# Design review: a minibinder against a Bacillaceae FeS cluster biogenesis domain-containing protein

Target sequence: MKIEIRDAALEELSKIQFSNSEGIRILAEFVGTCSIATDIQLQIEEKQSDDEVITESGVNFFVPEKSLESLPSIIFLDFKPGFGYKISSAEETFGYNFKLKPRNVK

Starting binder sequence: SPDREAVKMLRAMLRKIHREFMSGLISRREYVMLLRQLIRMIEMHIKVVKSEEKRESYKWFLRIVKNELKKNQ

Predicted starting complex, target first:
């Protein structure tokens, strides 16, 4: 899987102070109860042993198997001021207002 | 892995035909036909998959596609 980070998103991500083991977990889940969609959450977390690790522009992304199954091979990560992160592929936009959830404390 | 790629392809197929239906590119009749084709493909994967965990994942996805078919018949 490949993640292409646009300049606006890279600028926003550069504001985050990651510890050595931290990155952004991409949680993607196929949903079909009311409508067909892919739910995506971005969470600051530590690496887990079964993650696929994708490093792009000095940022670590942790992508579990369930997320790999639910996403296309190439995704684009952008940032829209006033909205949040945008996630898309060549064929579709998954959303415009994804928030990066902070690491859990304690 | 071959099972990861298969799941990914089947989900991409549903997303694609759903987008085409919602945008008016294909009719409801065409959508139903493609959903039935997708069900047959998922059932084939259930028959040959070795991992119980992946089999349960296919069964879960099969239920979703069958429910979508029911909504549109």
């Amino acid at each position: 899987m490949k993640i292409e980070i646009r300049d606006a998103a890279l600028e926003e991500l550069s504001k985050i102070q990651f510890s050595n083991s931290e990155g952004i977990r991409i949680l993607a889940e196929f949903v079909g109860t009311c409508s067909i969609a892919t739910d995506i959450q971005l969470q600051i977390e530590e690496k887990q042993s079964d993650d696929e690790v994708i490093t792009e522009s000095g940022v670590n992304f942790f992508v579990p198997e369930k997320s790999l199954e639910s996403l296309p091979s190439i995704i684009f990560l952008d940032f829209k001021p006033g909205f949040g992160y945008k996630i898309s592929s060549a064929e579709e936009t998954f959303g415009y207002n994804f928030k990066l959830k902070p690491r859990n404390v304690k | 892995s071959p099972d990861r790629e298969a799941v990914k392809m089947l989900r991409a197929m549903l997303r694609k035909i759903h987008r085409e239906f919602m945008s008016g590119l294909i009719s409801r009749r065409e959508y139903v036909m493609l959903l039935r084709q997708l069900i047959r493909m998922i059932e084939m994967h259930i028959k040959v998959v070795k991992s119980e965990e992946k089999r349960e994942s296919y069964k879960w996805f099969l239920r979703i596609v069958k429910n979508e078919l029911k909504k549109n018949q």

Every structure and every change in binding described here is a computed prediction, and none is a measurement.

## Trial 1: R11E

R11E is predicted to destabilize the complex. In the starting binder, Arg11 on helix 1 rests against target Phe30 and hydrogen bonds to target Ser70. The glutamate variant has no reliable placement on the target. One plausible cause is repulsion between the new negative charge and the target's nearby Glu69. The swap is dropped.

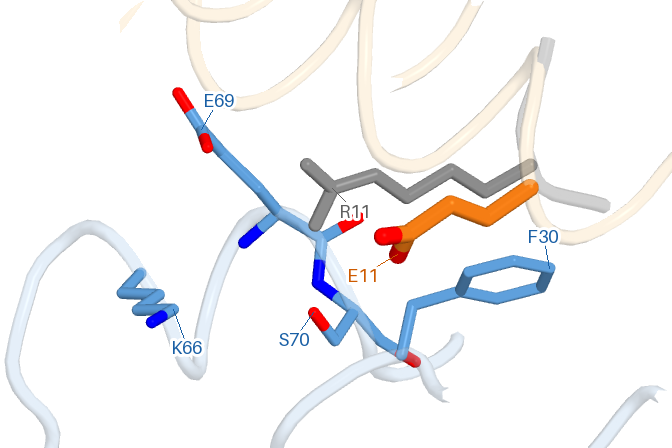
R11E laid onto the earlier pose, with the old side chain gray, the new one orange, and target Phe30, Lys66, Glu69 and Ser70 blue. Here and below, any dashes link polar atoms that lie close in one sampled model; some don't hold up in repeat predictions, and the text doesn't count them.

## Trial 2: K8N

The K8N variant is expected to perform worse than the starting design. Binder Lys8, on helix 1, lies along target loop residues Pro72 and Ser73 and hydrogen bonds to the serine. With asparagine, the binding mode is uncertain. The shorter side chain may fail to reach this loop, and Lys8 stays.

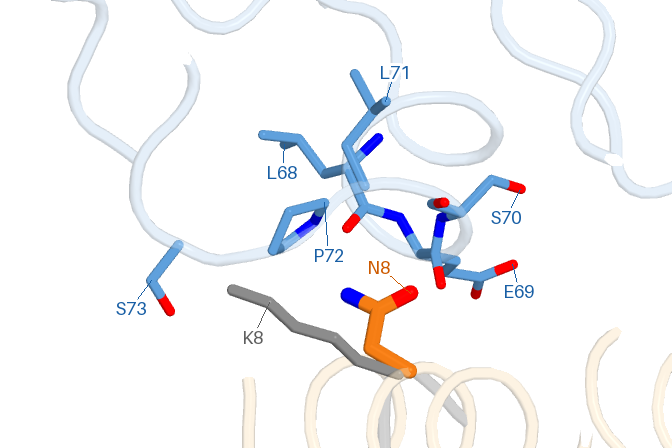
K8N laid onto the earlier pose, beside target residues Leu68 through Ser73.

## Trial 3: H18M, K54Y and K71W

With these three swaps, predicted affinity holds about steady, although the binder adopts a different pose. Binder residue 18 moves from target Ile36 to Glu92 and Thr93. Binder residue 54 trades salt bridges with target Glu65 and Glu69 for contact with Cys34. Binder residue 71 gives up a hydrogen bond to the target's Thr33 backbone and, as tryptophan, settles against a target patch that includes Phe79, Lys80, Phe83 and Tyr85. The new packing may offset the lost polar contacts, but none of the swaps is carried forward.

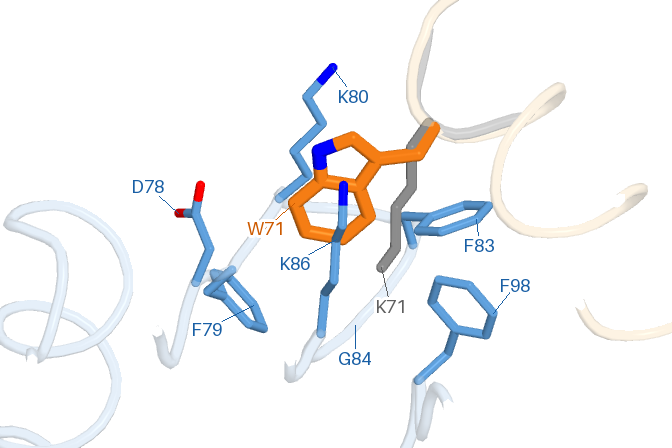
K71W with the old binder laid onto the new pose, near target Phe79, Lys80, Phe83 and Lys86.

## Trial 4: R11Y, R15W and H18Q

With the starting design as the baseline, this helix 1 combination lowers predicted affinity. It replaces the binder's Arg11, which meets target Phe30 and Ser70, and its His18, which meets target Ile36. It also removes binder Arg15, which hydrogen bonds to the target's Ser70 backbone and pairs with Glu92. The variant cannot be placed with confidence. Losing two positive charges may be costly on this acidic surface, though no swap is isolated. The set is dropped.

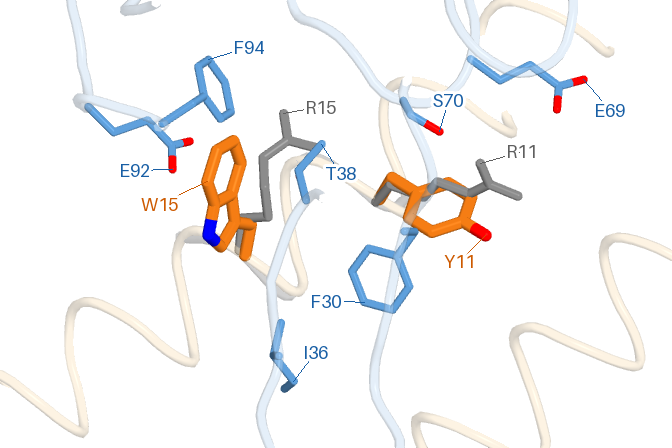
R15W and R11Y laid onto the earlier pose, near target Phe30, Ile36, Ser70 and Glu92.

## Trial 5: K54M

K54M is predicted to give a poorer binder than the starting design. On helix 3, binder Lys54 forms salt bridges with target Glu65 and Glu69. Methionine has a similar reach without the charge, and its variant has no dependable pose. Charge pairing therefore seems to support the original arrangement; trial 3 tolerates its loss, but with other swaps and a different pose. Lys54 stays.

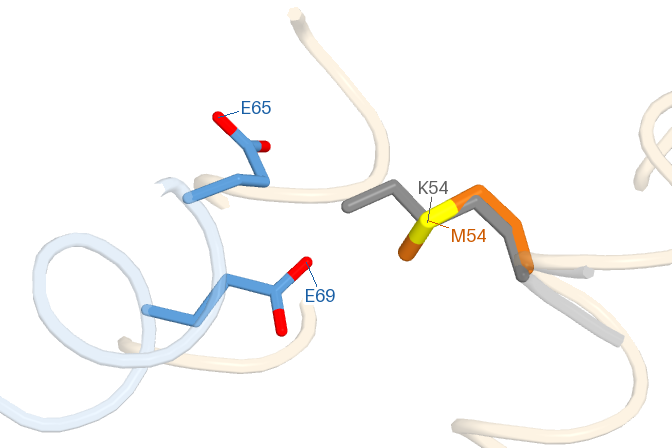
K54M laid onto the earlier pose, facing target Glu65 and Glu69.

## Trial 6: K71E

K71E leaves the computed stability of the complex about unchanged. Binder Lys71, near the end of helix 3, donates a hydrogen bond to the backbone of target Thr33, which a glutamate side chain cannot do. That bond may be worth little, although the variant's pose is too uncertain to confirm this. The swap is not adopted.

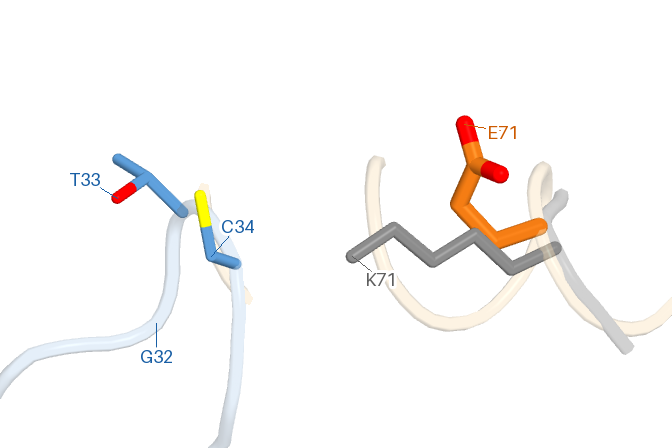
K71E near target Gly32, Thr33 and Cys34.

## Trial 7: V7I

The V7I variant is predicted to perform better than the starting design. Both side chains at this helix 1 position lean on target Glu69. Elsewhere, binder Lys8 gains contact with target Leu71, while binder Ile64 loses contact with target Phe30. Isoleucine's extra carbon may fit more closely against the glutamate's nonpolar stem. This variant becomes the best design so far.

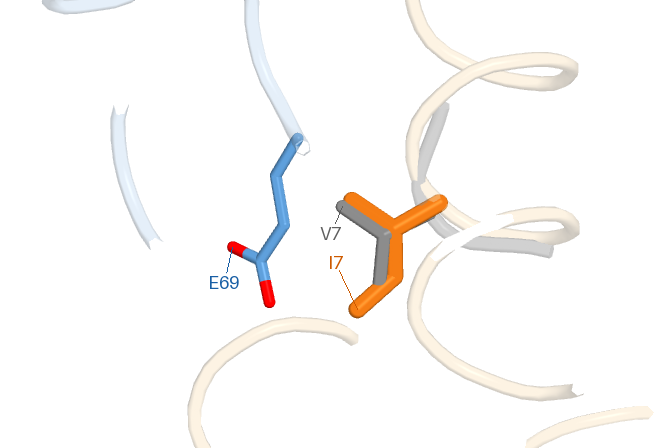
V7I beside target Glu69.

## Trial 8: R11Y, R15L and K71N

When the binder takes these three swaps, its predicted affinity falls sharply. Beforehand, binder Arg11 touches target Phe30, Glu69 and Ser70, binder Arg15 engages target Ser70 and Glu92, and binder Lys71 reaches target Thr33. Afterward, no trustworthy pose emerges. Removing three positive charges may weaken attraction to the acidic site, but the individual effects cannot be separated. All three swaps are dropped.

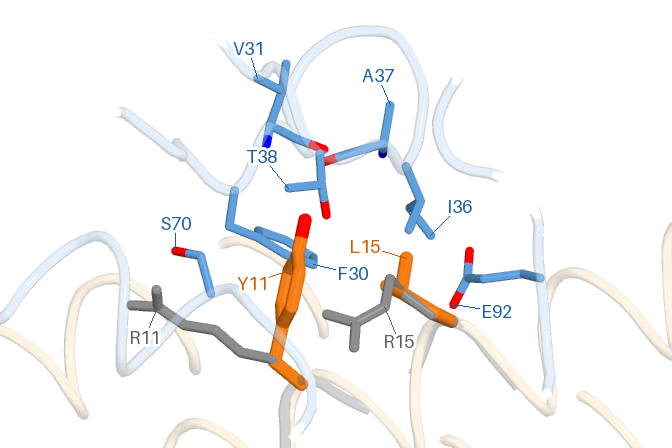
R15L and R11Y laid onto the earlier pose, near target Phe30, Ile36, Ser70 and Glu92.

## Trial 9: I64M

Relative to the best design so far, I64M greatly lowers predicted affinity. Binder Ile64, on helix 3, sits against target Gly32, where the lack of a side chain allows a close approach to the backbone. The methionine variant's placement is unresolved. A compact, branched residue may suit this spot better than a long, flexible one, and Ile64 stays.

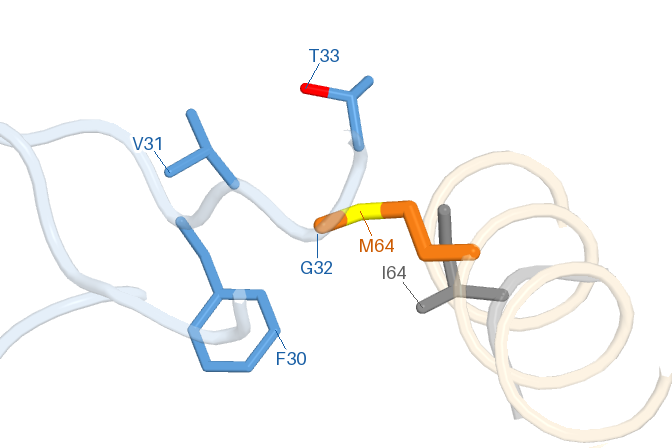
I64M beside target Phe30, Val31, Gly32 and Thr33.

## Trial 10: L14M

L14M stabilizes the modelled complex. On helix 1, binder Met14 touches target Phe30 and Ile36, just as leucine does. Around it, binder His18 gains a hydrogen bond to target Ser35, binder Ile64 shifts from target Gly32 to Phe30 and Val31, and binder Lys71 loses its bond to target Thr33. Here methionine's flexibility may let the hydrophobic surfaces settle together. L14M is carried forward with V7I.

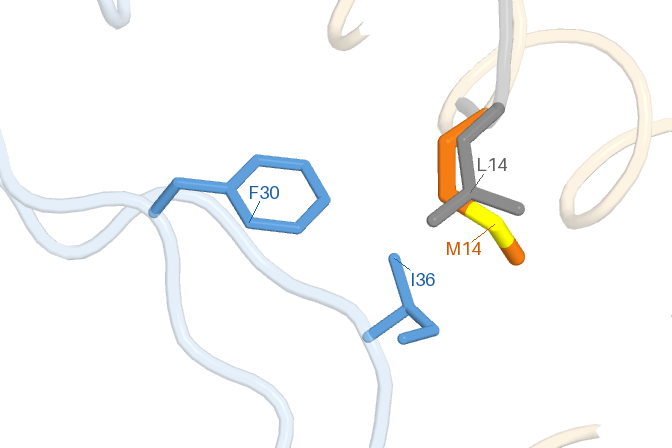
L14M against target Phe30 and Ile36.

## Trial 11: R11Q, E53S and W60E

This variant is expected to outperform the best design so far. Binder Gln11 keeps arginine's contact with target Phe30 but lacks its hydrogen bond to Ser70. On helix 3, binder residue 53 has no lasting target contact in either form, and residue 60 loses a marginal one with target Phe30.

Binder Arg15 moves its hydrogen bond from target Ser70 to Thr38. Binder Arg4 and Lys71 gain contacts with target Glu69 and the Gly32 backbone, respectively, while binder Arg19 loses its salt bridge to target Glu91. No single swap can take the credit, but arginine is evidently dispensable at position 11 in this setting. All three are kept.

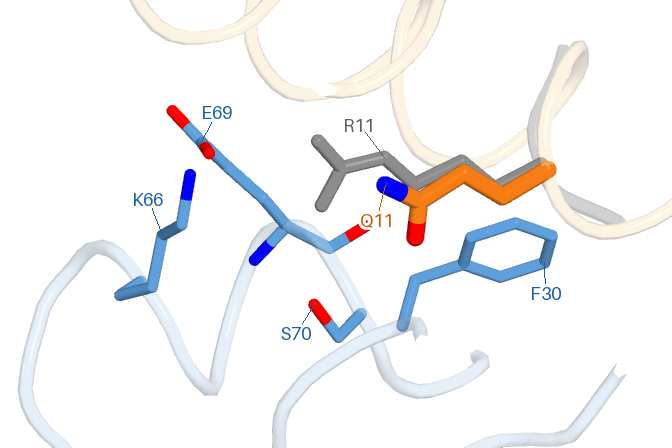
R11Q near target Phe30, Lys66, Glu69 and Ser70.

## Trial 12: H18M

With H18M as the only change, predicted affinity falls. Binder His18 hydrogen bonds to target Ser35 and rests on Ile36, whereas methionine turns to target Gly32 and Ala37. Among the accompanying shifts, binder Met14 loses target Ile36 and binder Arg15 loses its bond to target Thr38. The polar ring may help hold this target loop against helix 1. His18 stays.

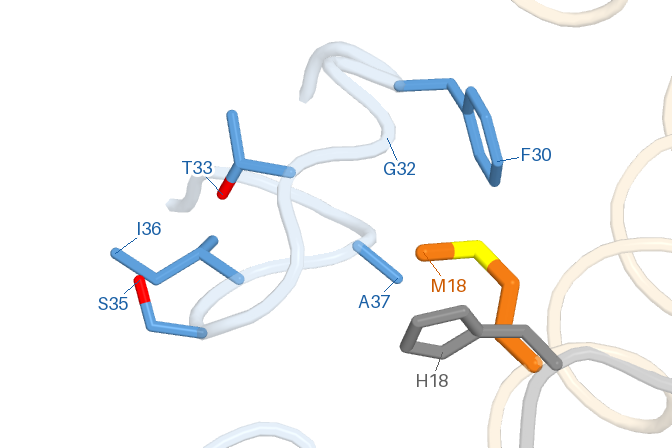
H18M near target Gly32, Ser35, Ile36 and Ala37.

## Trial 13: F61L, E68L and K71E

Compared with the best design so far, these helix 3 swaps lower predicted affinity by a wide margin. Binder residues 61 and 68 still touch target Phe30 and Ile36, respectively, but residue 71 loses its hydrogen bonds to the target backbone at Gly32 and Thr33. Binder Met14 also parts from target Ile36, and binder Ile64 from target Val31. K71E alone is roughly neutral in an earlier background, so the leucines or the combination may be responsible. None is kept.

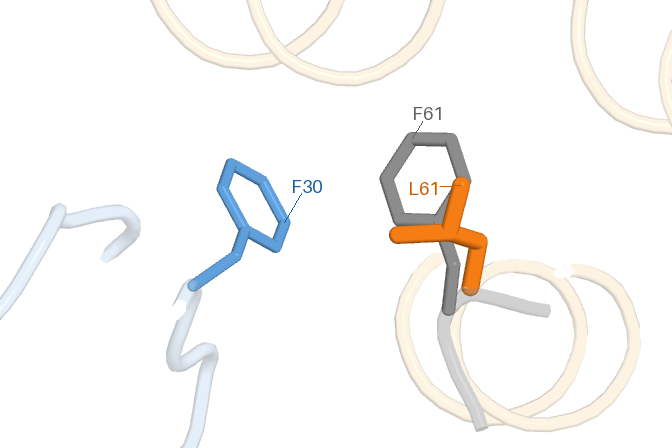
F61L beside target Phe30.

## Trial 14: D3E, L25I and Q37M

These swaps give a binder predicted to be on par with the best design so far. They lie on the binder's helix 1, a loop and helix 2, respectively, and none holds a steady target contact before or after. That is consistent with their small effect, and they are not carried forward.

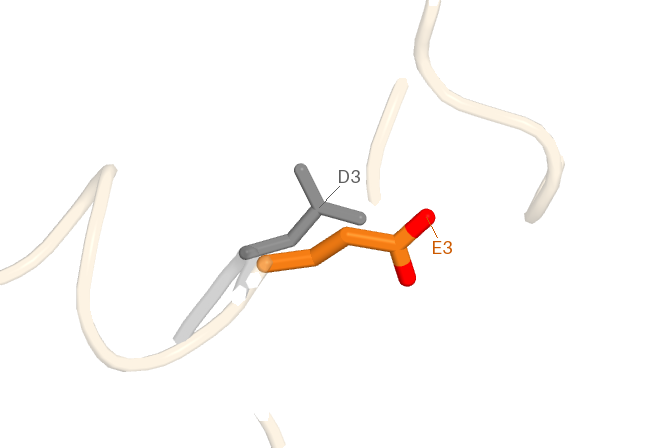
D3E, with no target residue close enough to be drawn.

## Trial 15: H18L

H18L is predicted to destabilize the complex. Binder Leu18 touches target Gly32 in place of histidine's partners, Ser35 and Ile36. Binder Lys8 and Arg15 shift their contacts, and binder Met14 again loses target Ile36. The resemblance to H18M suggests that an aliphatic side chain here seats the target loop less well than histidine. The swap is dropped.

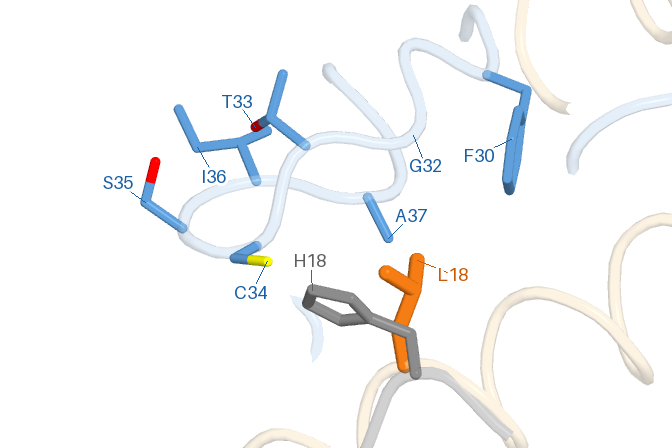
H18L near target Gly32, Ser35, Ile36 and Ala37.

## Trial 16: Q11V, R19Y and S57P

This variant is expected to perform far worse than the best design so far. In that design, binder Gln11 meets target Phe30, binder Arg19 pairs with target Glu92, and binder Ser57 hydrogen bonds to target Glu69. The variant has no well-defined binding mode. Proline could disrupt helix 3, and tyrosine cannot replace a salt bridge, but neither cause is tested alone. The set is dropped.

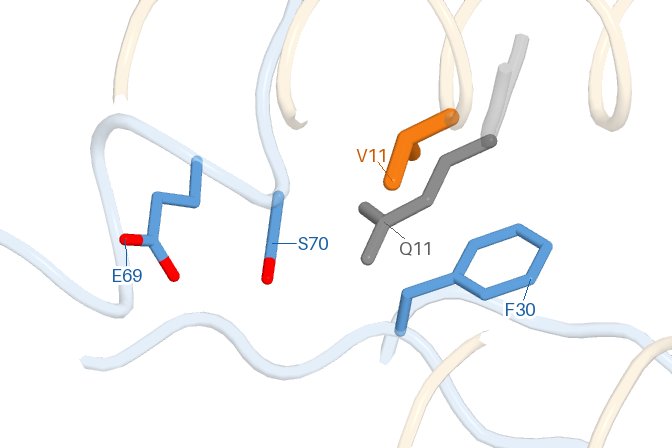
Q11V laid onto the earlier pose, near target Phe30, Glu69 and Ser70.

## Trial 17: L35I, E60N and F61I

With these three swaps, predicted affinity rises. Binder Ile61 keeps phenylalanine's contact with target Phe30, and binder Asn60 grazes the same ring, where glutamate has no lasting contact. Binder residue 35, on helix 2, remains outside the interface.

Binder Lys8 trades target Leu71 and Pro72 for Glu69, binder Gln11 gains target Ser70, and binder Arg15 trades target Phe30 for Ala37. A smaller residue at position 61 may let the helices reseat, although the gain belongs to the combination. All three are kept.

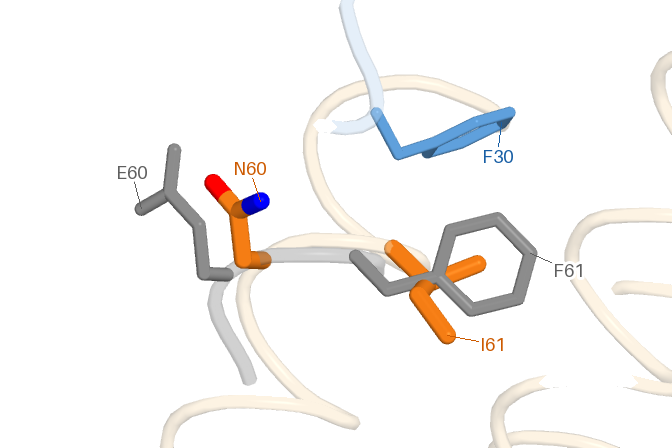
F61I and E60N beside target Phe30.

## Trial 18: M14R

With the best design so far as the baseline, M14R sharply lowers predicted affinity. Binder Met14 spans target Phe30 and Ile36, while arginine retains only Phe30. Binder Lys8 and Arg15 lose their hydrogen bonds to target Ser73 and Thr38, and binder His18 loses target Ile36. A charge in this hydrophobic patch probably unsettles the wider interface. Met14 stays.

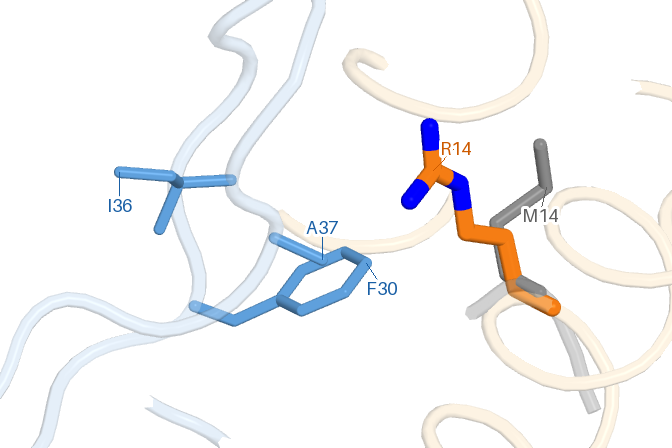
M14R near target Phe30, Ile36 and Ala37.

## Trial 19: R15A, H18W and I61S

These swaps are predicted to give a much poorer binder than the best design so far. They replace binder Arg15, which engages target Ala37, Thr38, Glu92 and Phe94, along with binder His18 on target Ile36 and binder Ile61 on target Phe30. The variant's pose is unreliable. Alanine and serine remove packing surface and tryptophan may crowd the target loop, but their shares of the loss are unknown. None is kept.

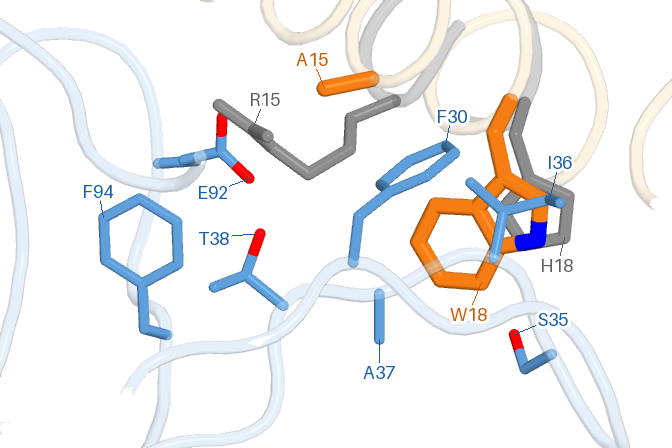
R15A and H18W laid onto the earlier pose, near target Ile36, Thr38, Glu92 and Phe94.

## The resulting design: V7I, R11Q, L14M, L35I, E53S, W60N and F61I

The best design overall comes from trial 17. It is predicted to bind far better than the start, and its interface is modelled with confidence.

Final binder sequence: SPDREAIKMLQAMMRKIHREFMSGLISRREYVMLIRQLIRMIEMHIKVVKSESKRESYKNILRIVKNELKKNQ

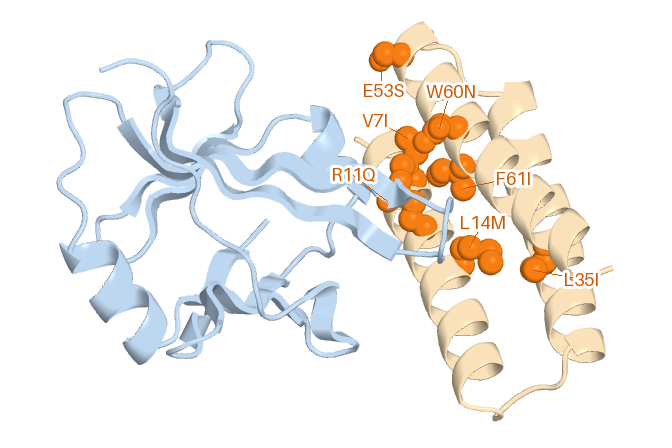
The whole final complex, with the target pale blue, the binder pale orange and side chains that differ from the start as orange spheres.

## What this target wants from a binder

The predictions favor hydrophobic packing from binder helices 1 and 3 around target Phe30, Val31 and Ile36. On the binder, that means flexible methionine at 14 and branched isoleucine at 64, with Ile61 and neutral Gln11 supported only as parts of combinations. Binder His18 and Glu68 also cover target Ile36, and binder Ile7 is preferred to valine against target Glu69.

Around this center, the favored design places positive charges opposite target glutamates: binder Arg4 with target Glu52 and Glu65, binder Lys54 with target Glu65 and Glu69, and binder Arg15 and Arg19 with target Glu92. Of these, only Lys54 is tested alone. Binder Lys8 and Ser57 add hydrogen bonds to target Ser73 and Glu69, while binder position 71 appears more tolerant.

In the binder, the predictions argue against glutamate at 11, arginine at 14, the shorter asparagine at 8, leucine or methionine at 18, and methionine at 54 or 64. Every combination that removes binder Arg15 also fares worse, so the predictions favor keeping it.